# Fitting an antibody to a bacterial DUF503 protein

The surface this antibody covers on a bacterial DUF503 domain-containing protein spans helices, neighbouring loops and a short stretch of strand. It mixes charged side chains with aromatic rings and exposed backbone. All structures and binding effects here come from computation, with nothing measured.

Target sequence: MVVGIMTVEIFLGDAFSLKEKRQVVKSVIERLKNRFNVSVAEVGKQNDLQWAVIGMACVSNSTEHVESQMDHILNFMNGDGRFSVEEIEREVQHF

Starting antibody Fv: VH: QVQLVQSGAEVKKPGASVKVSCKAFGYTLARYVVHWVRQAPGQGLEWVGWINPYNGVTNYAQKFQGRVTMTRDTSISTAYMELSRLRSDDTAVYYCAREERKSLDVKIWGQGTMVTVSS VL: DIQMTQSPSSVSASVGDRVTIACRASESILNYLNWYQQRPGKAPQLLIYAASNLDSGVPSRFSGSGSGTDFTLTINSLQPEDFATYYCQQLLDYRWTFGGGTKLEIK

Structure prediction before any mutation:
């Protein structure tokens, strides 16, 4: 069993209220859950106006599949112009 | 106010390349993903791809993979789409468009650039 | 990629008529669907976003409905300026796909 773990720090800038930022984050999570077989949540900076941290986990029987999945998720997130993808931490664990 | 202005019409021969520009006015180019969409005469809309001008990351429709290159120059607020190895069925109007920040809408489209590929 | 099927491909109608255009996605796109009007020689113009929300300045005779895979654009009491081509578009995954279009012609 192979597990991919990824955290992504996104920067929304100074144009958002906290309510607007939270709606952007909710939308990103909804889209990710719809398009990918991934567990996803906001895991940090929930009260920051400009930043959010999104945490994700996926499982497969193939390291290549998990790495490809994480790559596709990152490309997908870069299609959203409401934020920029800044910091990425990811790892693959074998069980 | 906010608008996208594209380069002028182009006539090309098969096998050539074309580079269409899309200049942004009234906003910061780097803050919005730019999409490219084409429309052959009498046909529907066909998505070509997007570029994130912040970091240069791209995503292309499978049909154009290997033939299209999207770039940007944020210093002049301009996005580019280059299509190589042109053939007659690449004759189309090419549009750039951007998604709005707070909603799902796509309101801002360039005026279109006619690219004609003929012998 | 997500395929969008739009029907009918053309409609002949008169001023004052009610017209309904259907759009079906090959998989659920939730409510991430837009409708556009395109007049000859012009770029597409947004009518409806998120399946049912009228864009600013769009007349109330336009309405959108549906979610998941099945969506409808309705034009009540057709006006002369409504003779154009209409497209649906999904934006769930930023790899945009469009319906084939519906040309609305004067009868």
């Amino acid at each position: 069993m192979v597990v991919g773990i990824m955290t992504v720090e996104i920067f929304l800038g100074d144009a958002f209220s906290l309510k607007e930022k939270r709606q952007v984050v909710k939308s990103v999570i909804e889209r990710l859950k719809n398009r990918f077989n991934v567990s996803v949540a906001e895991v940090g900076k929930q009260n920051d106006l400009q930043w959010a941290v999104i945490g994700m986990a996926c499982v497969s029987n193939s390291t290549e599949h998990v790495e490809s999945q994480m790559d596709h998720i990152l490309n997908f997130m870069n299609g959203d112009g409401r934020f920029s993808v800044e910091e990425i931490e990811r790892e693959v664990q074998h069980f | 106010q906010v608008q996208l202005v594209q380069s002028g019409a182009e006539v090309k021969k098969p096998g050539a390349s074309v580079k269409v520009s899309c200049k942004a006015f009234g906003y910061t180019l780097a803050r919005y993903v730019v999409h490219w969409v084409r429309q052959a005469p009498g046909q529907g809309l066909e998505w070509v791809g997007w570029i994130n001008p912040y970091n240069g990351v791209t995503n292309y429709a499978q049909k154009f993979q290997g033939r299209v290159t999207m770039t940007r120059d944020t210093s002049i607020s301009t996005a580019y789409m280059e299509l190589s190895r042109l053939r007659s069925d690449d004759t189309a109007v090419y549009y750039c468009a951007r998604e709005e920040r707070k909603s799902l809408d796509v309101k801002i489209w360039g005026q279109g650039t006619m690219v004609t590929v003929s012998s | 990629d997500i395929q969008m099927t739009q029907s009918p491909s053309s409609v002949s109608a008169s001023v004052g008529d009610r017209v309904t255009i259907a759009c079906r996605a090959s998989e659920s796109i939730l409510n991430y669907l837009n409708w556009y009007q395109q007049r000859p020689g012009k770029a597409p113009q947004l009518l409806i976003y998120a399946a049912s929300n009228l864009d600013s300045g769009v007349p109330s005779r336009f309405s959108g409905s549906g979610s998941g895979t099945d969506f409808t654009l309705t034009i009540n009491s057709l006006q002369p300026e409504d003779f154009a081509t209409y497209y649906c578009q999904q934006l769930l995954d930023y790899r945009w796909t469009f319906g084939g279009g519906t040309k609305l012609e004067i009868k």

Numbering is sequential along each chain, and antibody residues are marked VH or VL. Each mutant is compared with the parent sequence, the best design so far.

## Mutant 1

VH Y32->H changes a CDR-H1 residue that grazes target G81, and VH N59->Y replaces a CDR-H2 hydrogen-bond partner of target N75. Which is predicted to bind more tightly, mutant or parent?

Result: Neither; they look equivalent, and the parent stays. VH H32 makes no steady contact, while VH Y59 rests against target N75, so packing may compensate for the lost hydrogen bond.

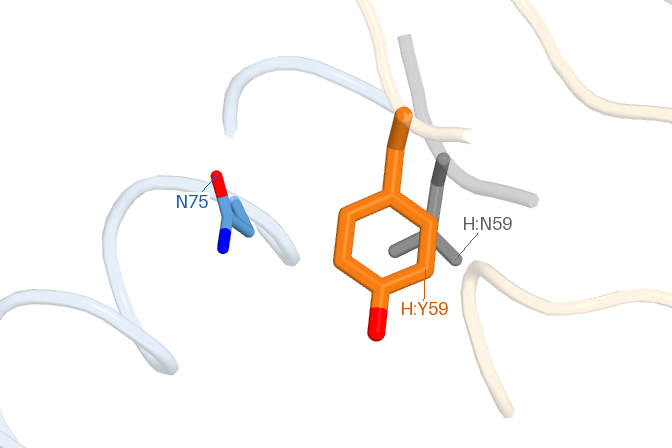
VH N59->Y beside target N75, with the old side chain gray, the new one orange and the target blue. The close-ups each come from a single predicted structure, whose polar contacts are dashed; the text follows the consensus of the predictions, so the two can differ.

## Mutant 2

Consider VH R31->N with VL Y32->E. The CDR-H1 arginine brushes target L12, G13, D14 and G81, while the CDR-L1 tyrosine hydrogen-bonds to target E30 and lies against E30 and R31. Does the pair raise, lower or preserve predicted binding?

Result: Lowers it sharply, leaving no reliable model of the complex. A glutamate facing target E30 may be repelled, although neither substitution is tested alone.

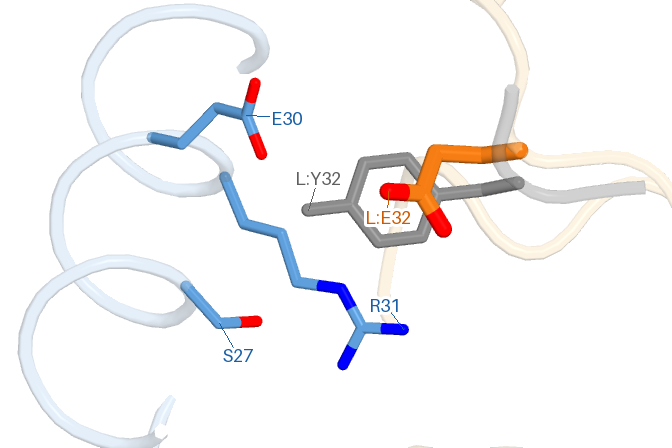
VL Y32->E, overlaid on the parent's pose, with target S27, E30 and R31.

## Mutant 3

VL Y94->K replaces a CDR-L3 tyrosine that lies against target R31, F76, G79 and D80, hydrogen-bonding to R31 and D80. What verdict describes the predicted effect on binding?

Result: Decline. The drop is large, and the antibody cannot be placed with confidence. Positive charge near target R31 is a plausible cause.

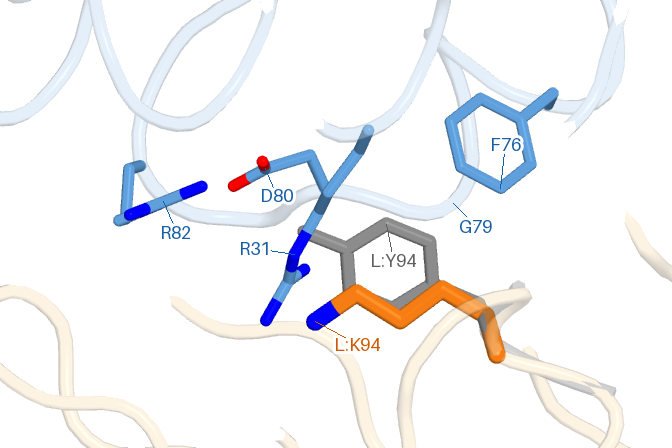
VL Y94->K with target R31, F76, G79, D80 and R82.

## Mutant 4

VL Y94->R replaces the same tyrosine, and VL S28->G removes a CDR-L1 side chain that skims target N34. Is modelled binding raised, lowered or preserved?

Result: Greatly lowered, again without a trustworthy pose. The glycine's share is unknown, but the resemblance to the lysine mutant suggests that this arginine-bearing patch resists positive charge.

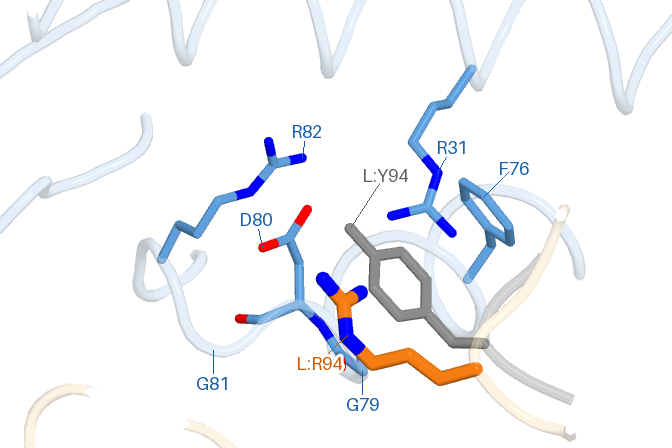
VL Y94->R with target R31, F76, D80 and R82.

## Mutant 5

VL L92->F enlarges a CDR-L3 residue that rests on target N34 and R35. What is it likely to do to binding?

Result: Likely enhance it greatly, and this mutant becomes the parent sequence. VL F92 keeps those contacts, adds packing with target R31 and F76, and makes a backbone hydrogen bond to target R31. The ring may fill this helical patch better, though the pose also shifts, bringing VH W50 against target D80 and G81.

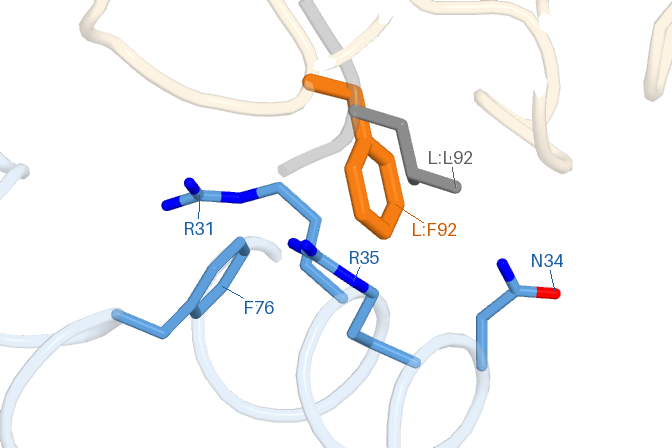
VL L92->F with target R31, N34, R35 and F76.

## Mutant 6

VH K102->L removes a CDR-H3 charge that sits near the like-charged target K19, on a side chain touching target E20 and Q23. Can it be regarded as beneficial for predicted binding?

Result: No, it is detrimental. Leucine still touches target E20 and Q23, so the contacts do not explain the loss.

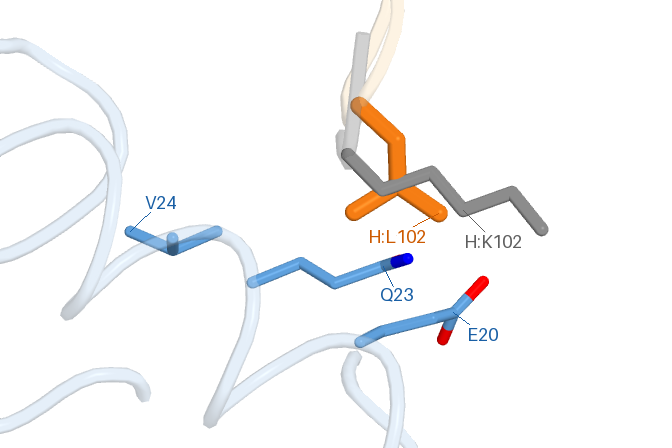
VH K102->L with target E20, Q23 and V24.

## Mutant 7

VH D105->N alters a CDR-H3 residue with no steady target contact. VL Y94->T shrinks the tyrosine, which now lies against target R31, D80 and R82 and hydrogen-bonds to R82. Which is expected to bind more tightly, mutant or parent?

Result: The mutant, and both substitutions carry forward. VL T94 settles against target F76 and G79 as the pose shifts, while VH N105 still lacks a steady contact. A compact neutral residue may suit that patch, but removing the aspartate's charge could also contribute.

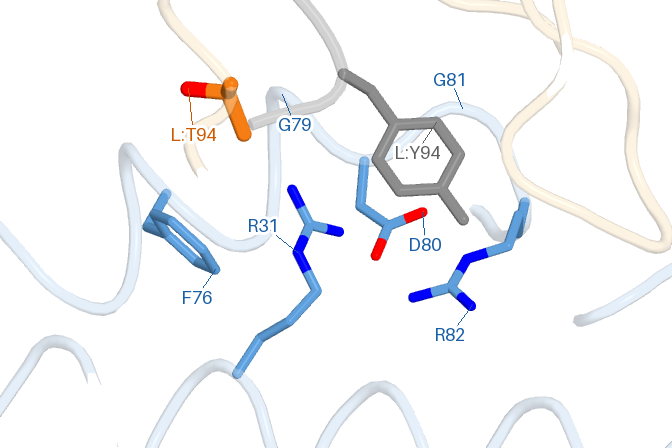
VL Y94->T with target R31, F76, G79, D80 and R82.

## Mutant 8

Consider VH E99->N with VH K102->L, both in CDR-H3. The glutamate hydrogen-bonds to the backbone of target G81, near the like-charged D80. The lysine now forms a salt bridge with target E20, touches F16 and bonds to the A15 backbone. Does predicted binding rise, fall or hold?

Result: It rises, and both enter the parent sequence. VH N99 keeps its bond without the charge conflict, VH L102 lies across target D14, A15, E20 and V24, and VH R31 gains a salt bridge with target D14. Since this leucine alone is unfavourable in mutant 6, the gain may reflect relieved repulsion, the leucine's changed surroundings, or both.

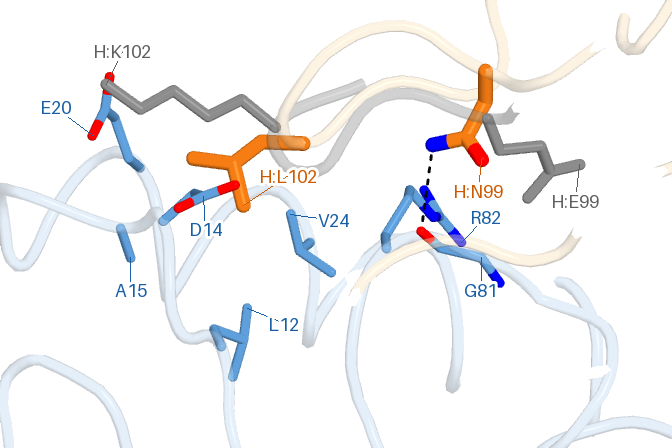
VH K102->L and VH E99->N with target D14, A15, E20, V24 and G81.

## Mutant 9

VH S103->G changes a CDR-H3 residue that grazes target R82, and VL D93->N neutralizes the CDR-L3 salt-bridge partner of target R35. What is the modelled consequence for binding?

Result: Decline. VL N93 touches target F76 instead of R35, while VH G103 remains marginal. Losing the salt bridge is the likelier cause, though glycine could also loosen its loop.

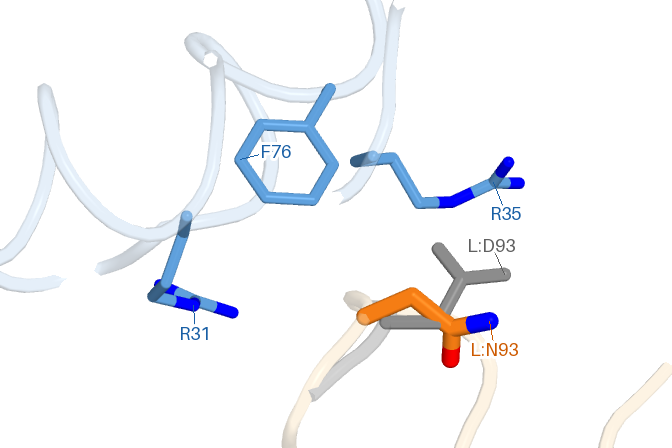
VL D93->N with target R31, R35 and F76.

## Mutant 10

VH N55->T replaces a CDR-H2 residue that hydrogen-bonds to target N78. Does it raise, lower or preserve computed binding?

Result: Preserves it, and the parent stays. Threonine also bonds to target N78, suggesting that either small polar side chain serves.

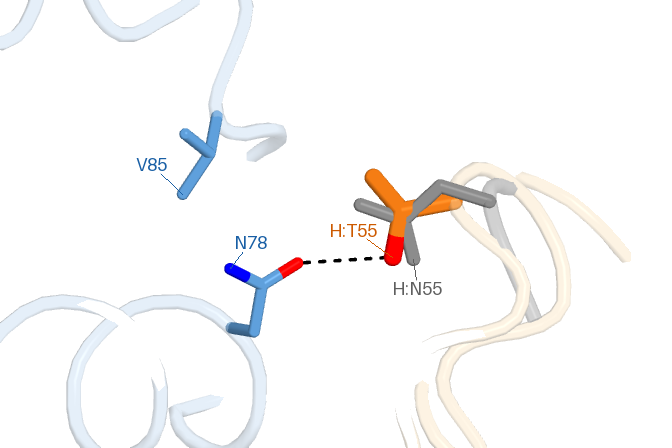
VH N55->T with target N78 and V85.

## Mutant 11

VH L104->W enlarges a CDR-H3 residue lying against target R31 and R82. What is its likely effect on binding?

Result: Likely to diminish it. Tryptophan keeps both contacts and bonds to the backbone of target D80, but VL L30 and VL Y32 lose their packing against target E30. The added bulk may unseat CDR-L1.

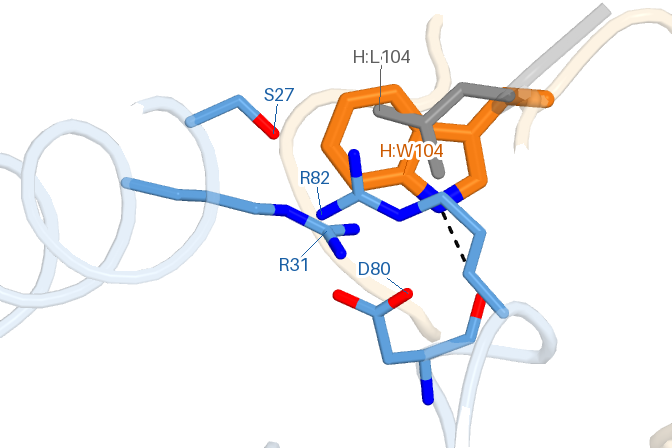
VH L104->W with target S27, R31, D80 and R82.

## Mutant 12

VH Y32->F removes the hydroxyl from a CDR-H1 tyrosine that now hydrogen-bonds to target D14. Does it benefit predicted binding?

Result: No, it is inconsequential and is not kept. VH F32 only brushes target D14 and G81, so the bond appears dispensable.

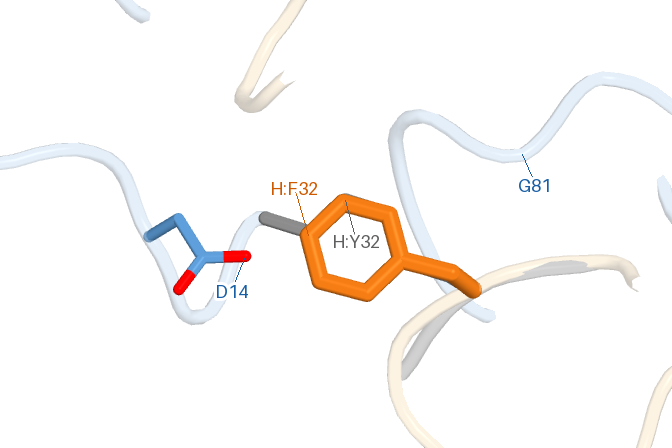
VH Y32->F with target D14 and G81.

## Mutant 13

VH L102->K restores lysine where leucine covers target D14, A15, E20 and V24. VH L104->A shortens the side chain against target R31 and R82. Which has the tighter predicted binding, mutant or parent?

Result: The parent sequence. VH K102 regains the salt bridge with target E20, but VH A104 scarcely reaches the target arginines, and VL Y32 loses its bond to target E30. Lost packing may outweigh the charge pairing, though the substitutions cannot be separated.

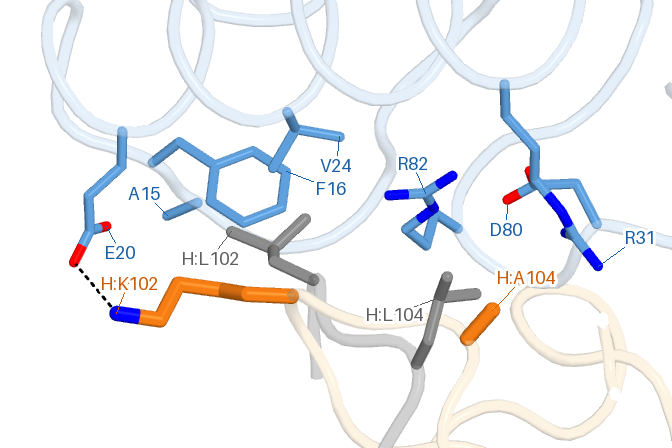
VH L102->K and VH L104->A with target F16, E20, V24, R31 and R82.

## Mutant 14

Consider VH H35->Y, at a CDR-H1 position just within reach of target G79. Does it raise, lower or preserve modelled binding?

Result: Preserves it, leaving the parent unchanged. Tyrosine hydrogen-bonds to the backbone of target G79 and G81, and the contacts do not show why this brings no gain.

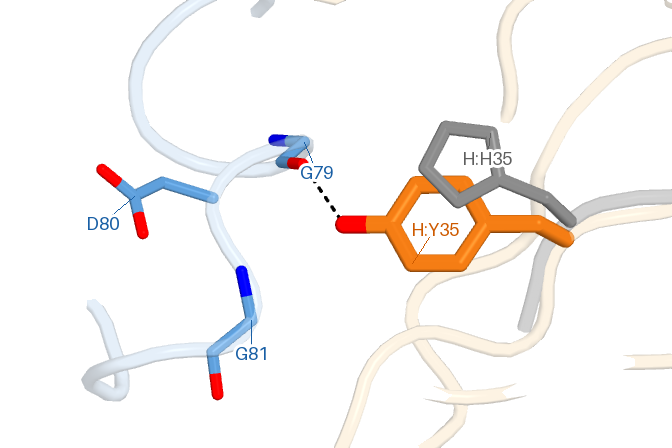
VH H35->Y with target G79, D80 and G81.

## Mutant 15

VH L102->R and VH L104->Q put polar residues in place of the CDR-H3 leucines, the first facing target D14, A15, E20 and V24, the second target R31 and R82. Which word sums up the predicted change in binding?

Result: Decline, and a steep one. VH R102 pairs with target E20 and bonds to the D14 backbone, but VH Q104 has no steady contact, and VH R31 loses its hold on target G13 and D14. Again, a salt bridge seems unable to replace nonpolar packing.

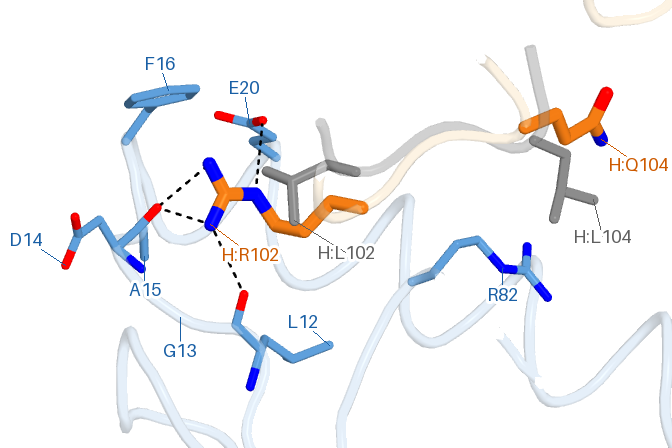
VH L102->R and VH L104->Q with target G13, D14, E20 and R82.

## Mutant 16

VH W50->N removes a CDR-H2 ring system that covers target N75, N78 and G79. Is expected binding raised, lowered or preserved?

Result: Lowered. Asparagine hardly reaches target G79, and the backbone bond from VH T58 to target N75 disappears. This stretch probably needs a broad side chain to cover it.

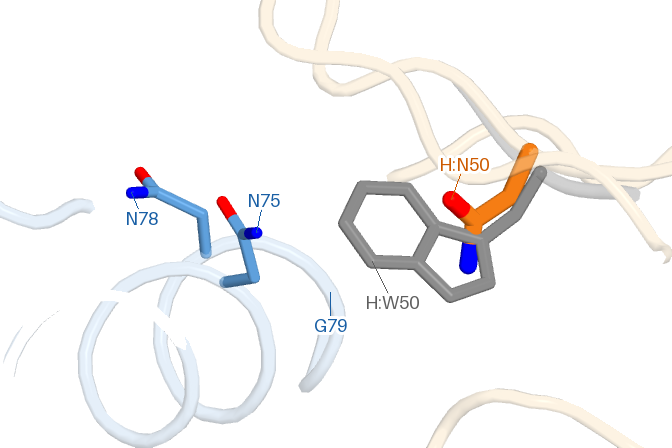
VH W50->N with target N75, N78 and G79.

## Mutant 17

VL F92->L restores leucine at a position that touches target N34 and R35 and bonds through its backbone to target R31. VL T94->V removes a hydroxyl beside target F76 and G79. What is the pair likely to do to binding?

Result: Likely nothing, so the parent stays. Those contacts persist, VL L92 also leans on target R31, and VL I2 meets target R35. The ring may matter less in this pose than in mutant 5, or valine may offset its loss.

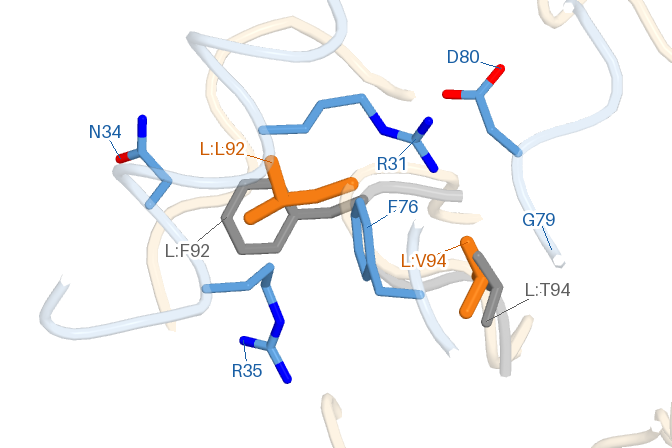
VL F92->L and VL T94->V with target R31, N34, R35, F76 and G79.

## Mutant 18

VL L91->D adds a charge at a CDR-L3 position whose backbone hydrogen-bonds to target R31. Can it be counted as beneficial for predicted binding?

Result: No, it is inconsequential and is not kept. The bond survives, presumably because it does not depend on the side chain.

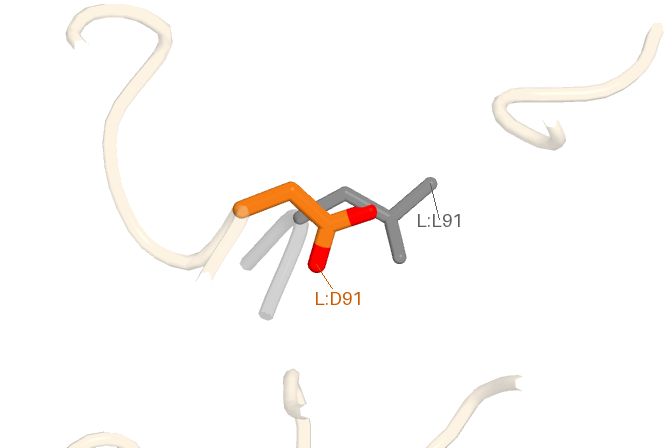
VL L91->D, with no target residue close enough to be drawn.

## What this target wants from a binder

The best design overall is mutant 8, predicted to bind far better than the start, with a confidently modelled interface. It carries VH E99->N, VH K102->L, VH D105->N, VL L92->F and VL Y94->T.

Final sequence: VH: QVQLVQSGAEVKKPGASVKVSCKAFGYTLARYVVHWVRQAPGQGLEWVGWINPYNGVTNYAQKFQGRVTMTRDTSISTAYMELSRLRSDDTAVYYCARNERLSLNVKIWGQGTMVTVSS VL: DIQMTQSPSSVSASVGDRVTIACRASESILNYLNWYQQRPGKAPQLLIYAASNLDSGVPSRFSGSGSGTDFTLTINSLQPEDFATYYCQQLFDTRWTFGGGTKLEIK

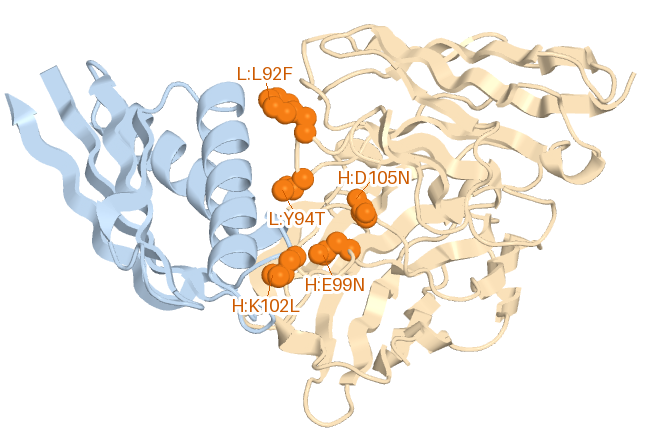
The final complex, with the target pale blue, the antibody pale orange and side chains that differ from the start as orange spheres.

In CDR-L3, the predictions favor a hydrophobic residue at VL 92 against target N34 and R35. Phenylalanine gives the clearest single gain, although leucine serves alongside VL V94. They also favor a compact neutral residue at VL 94 beside target F76 and G79, and probably aspartate at VL 93 to pair with target R35.

In the heavy chain, they favor broad VH W50 over target N75, N78 and G79, and medium-sized, nonpolar VH L104 against target R31 and R82. Neutral VH N99 near target D80 and nonpolar VH L102 near target A15 and V24 are supported as a pair.

The predictions argue against positive charge at VL 94, a small residue at VH 50 and tryptophan at VH 104. Paired substitutions also cast doubt on an acid at VL 32 and a small or polar residue at VH 104. An added hydrogen bond or salt bridge does not ensure better predicted binding, especially when packing is lost in exchange.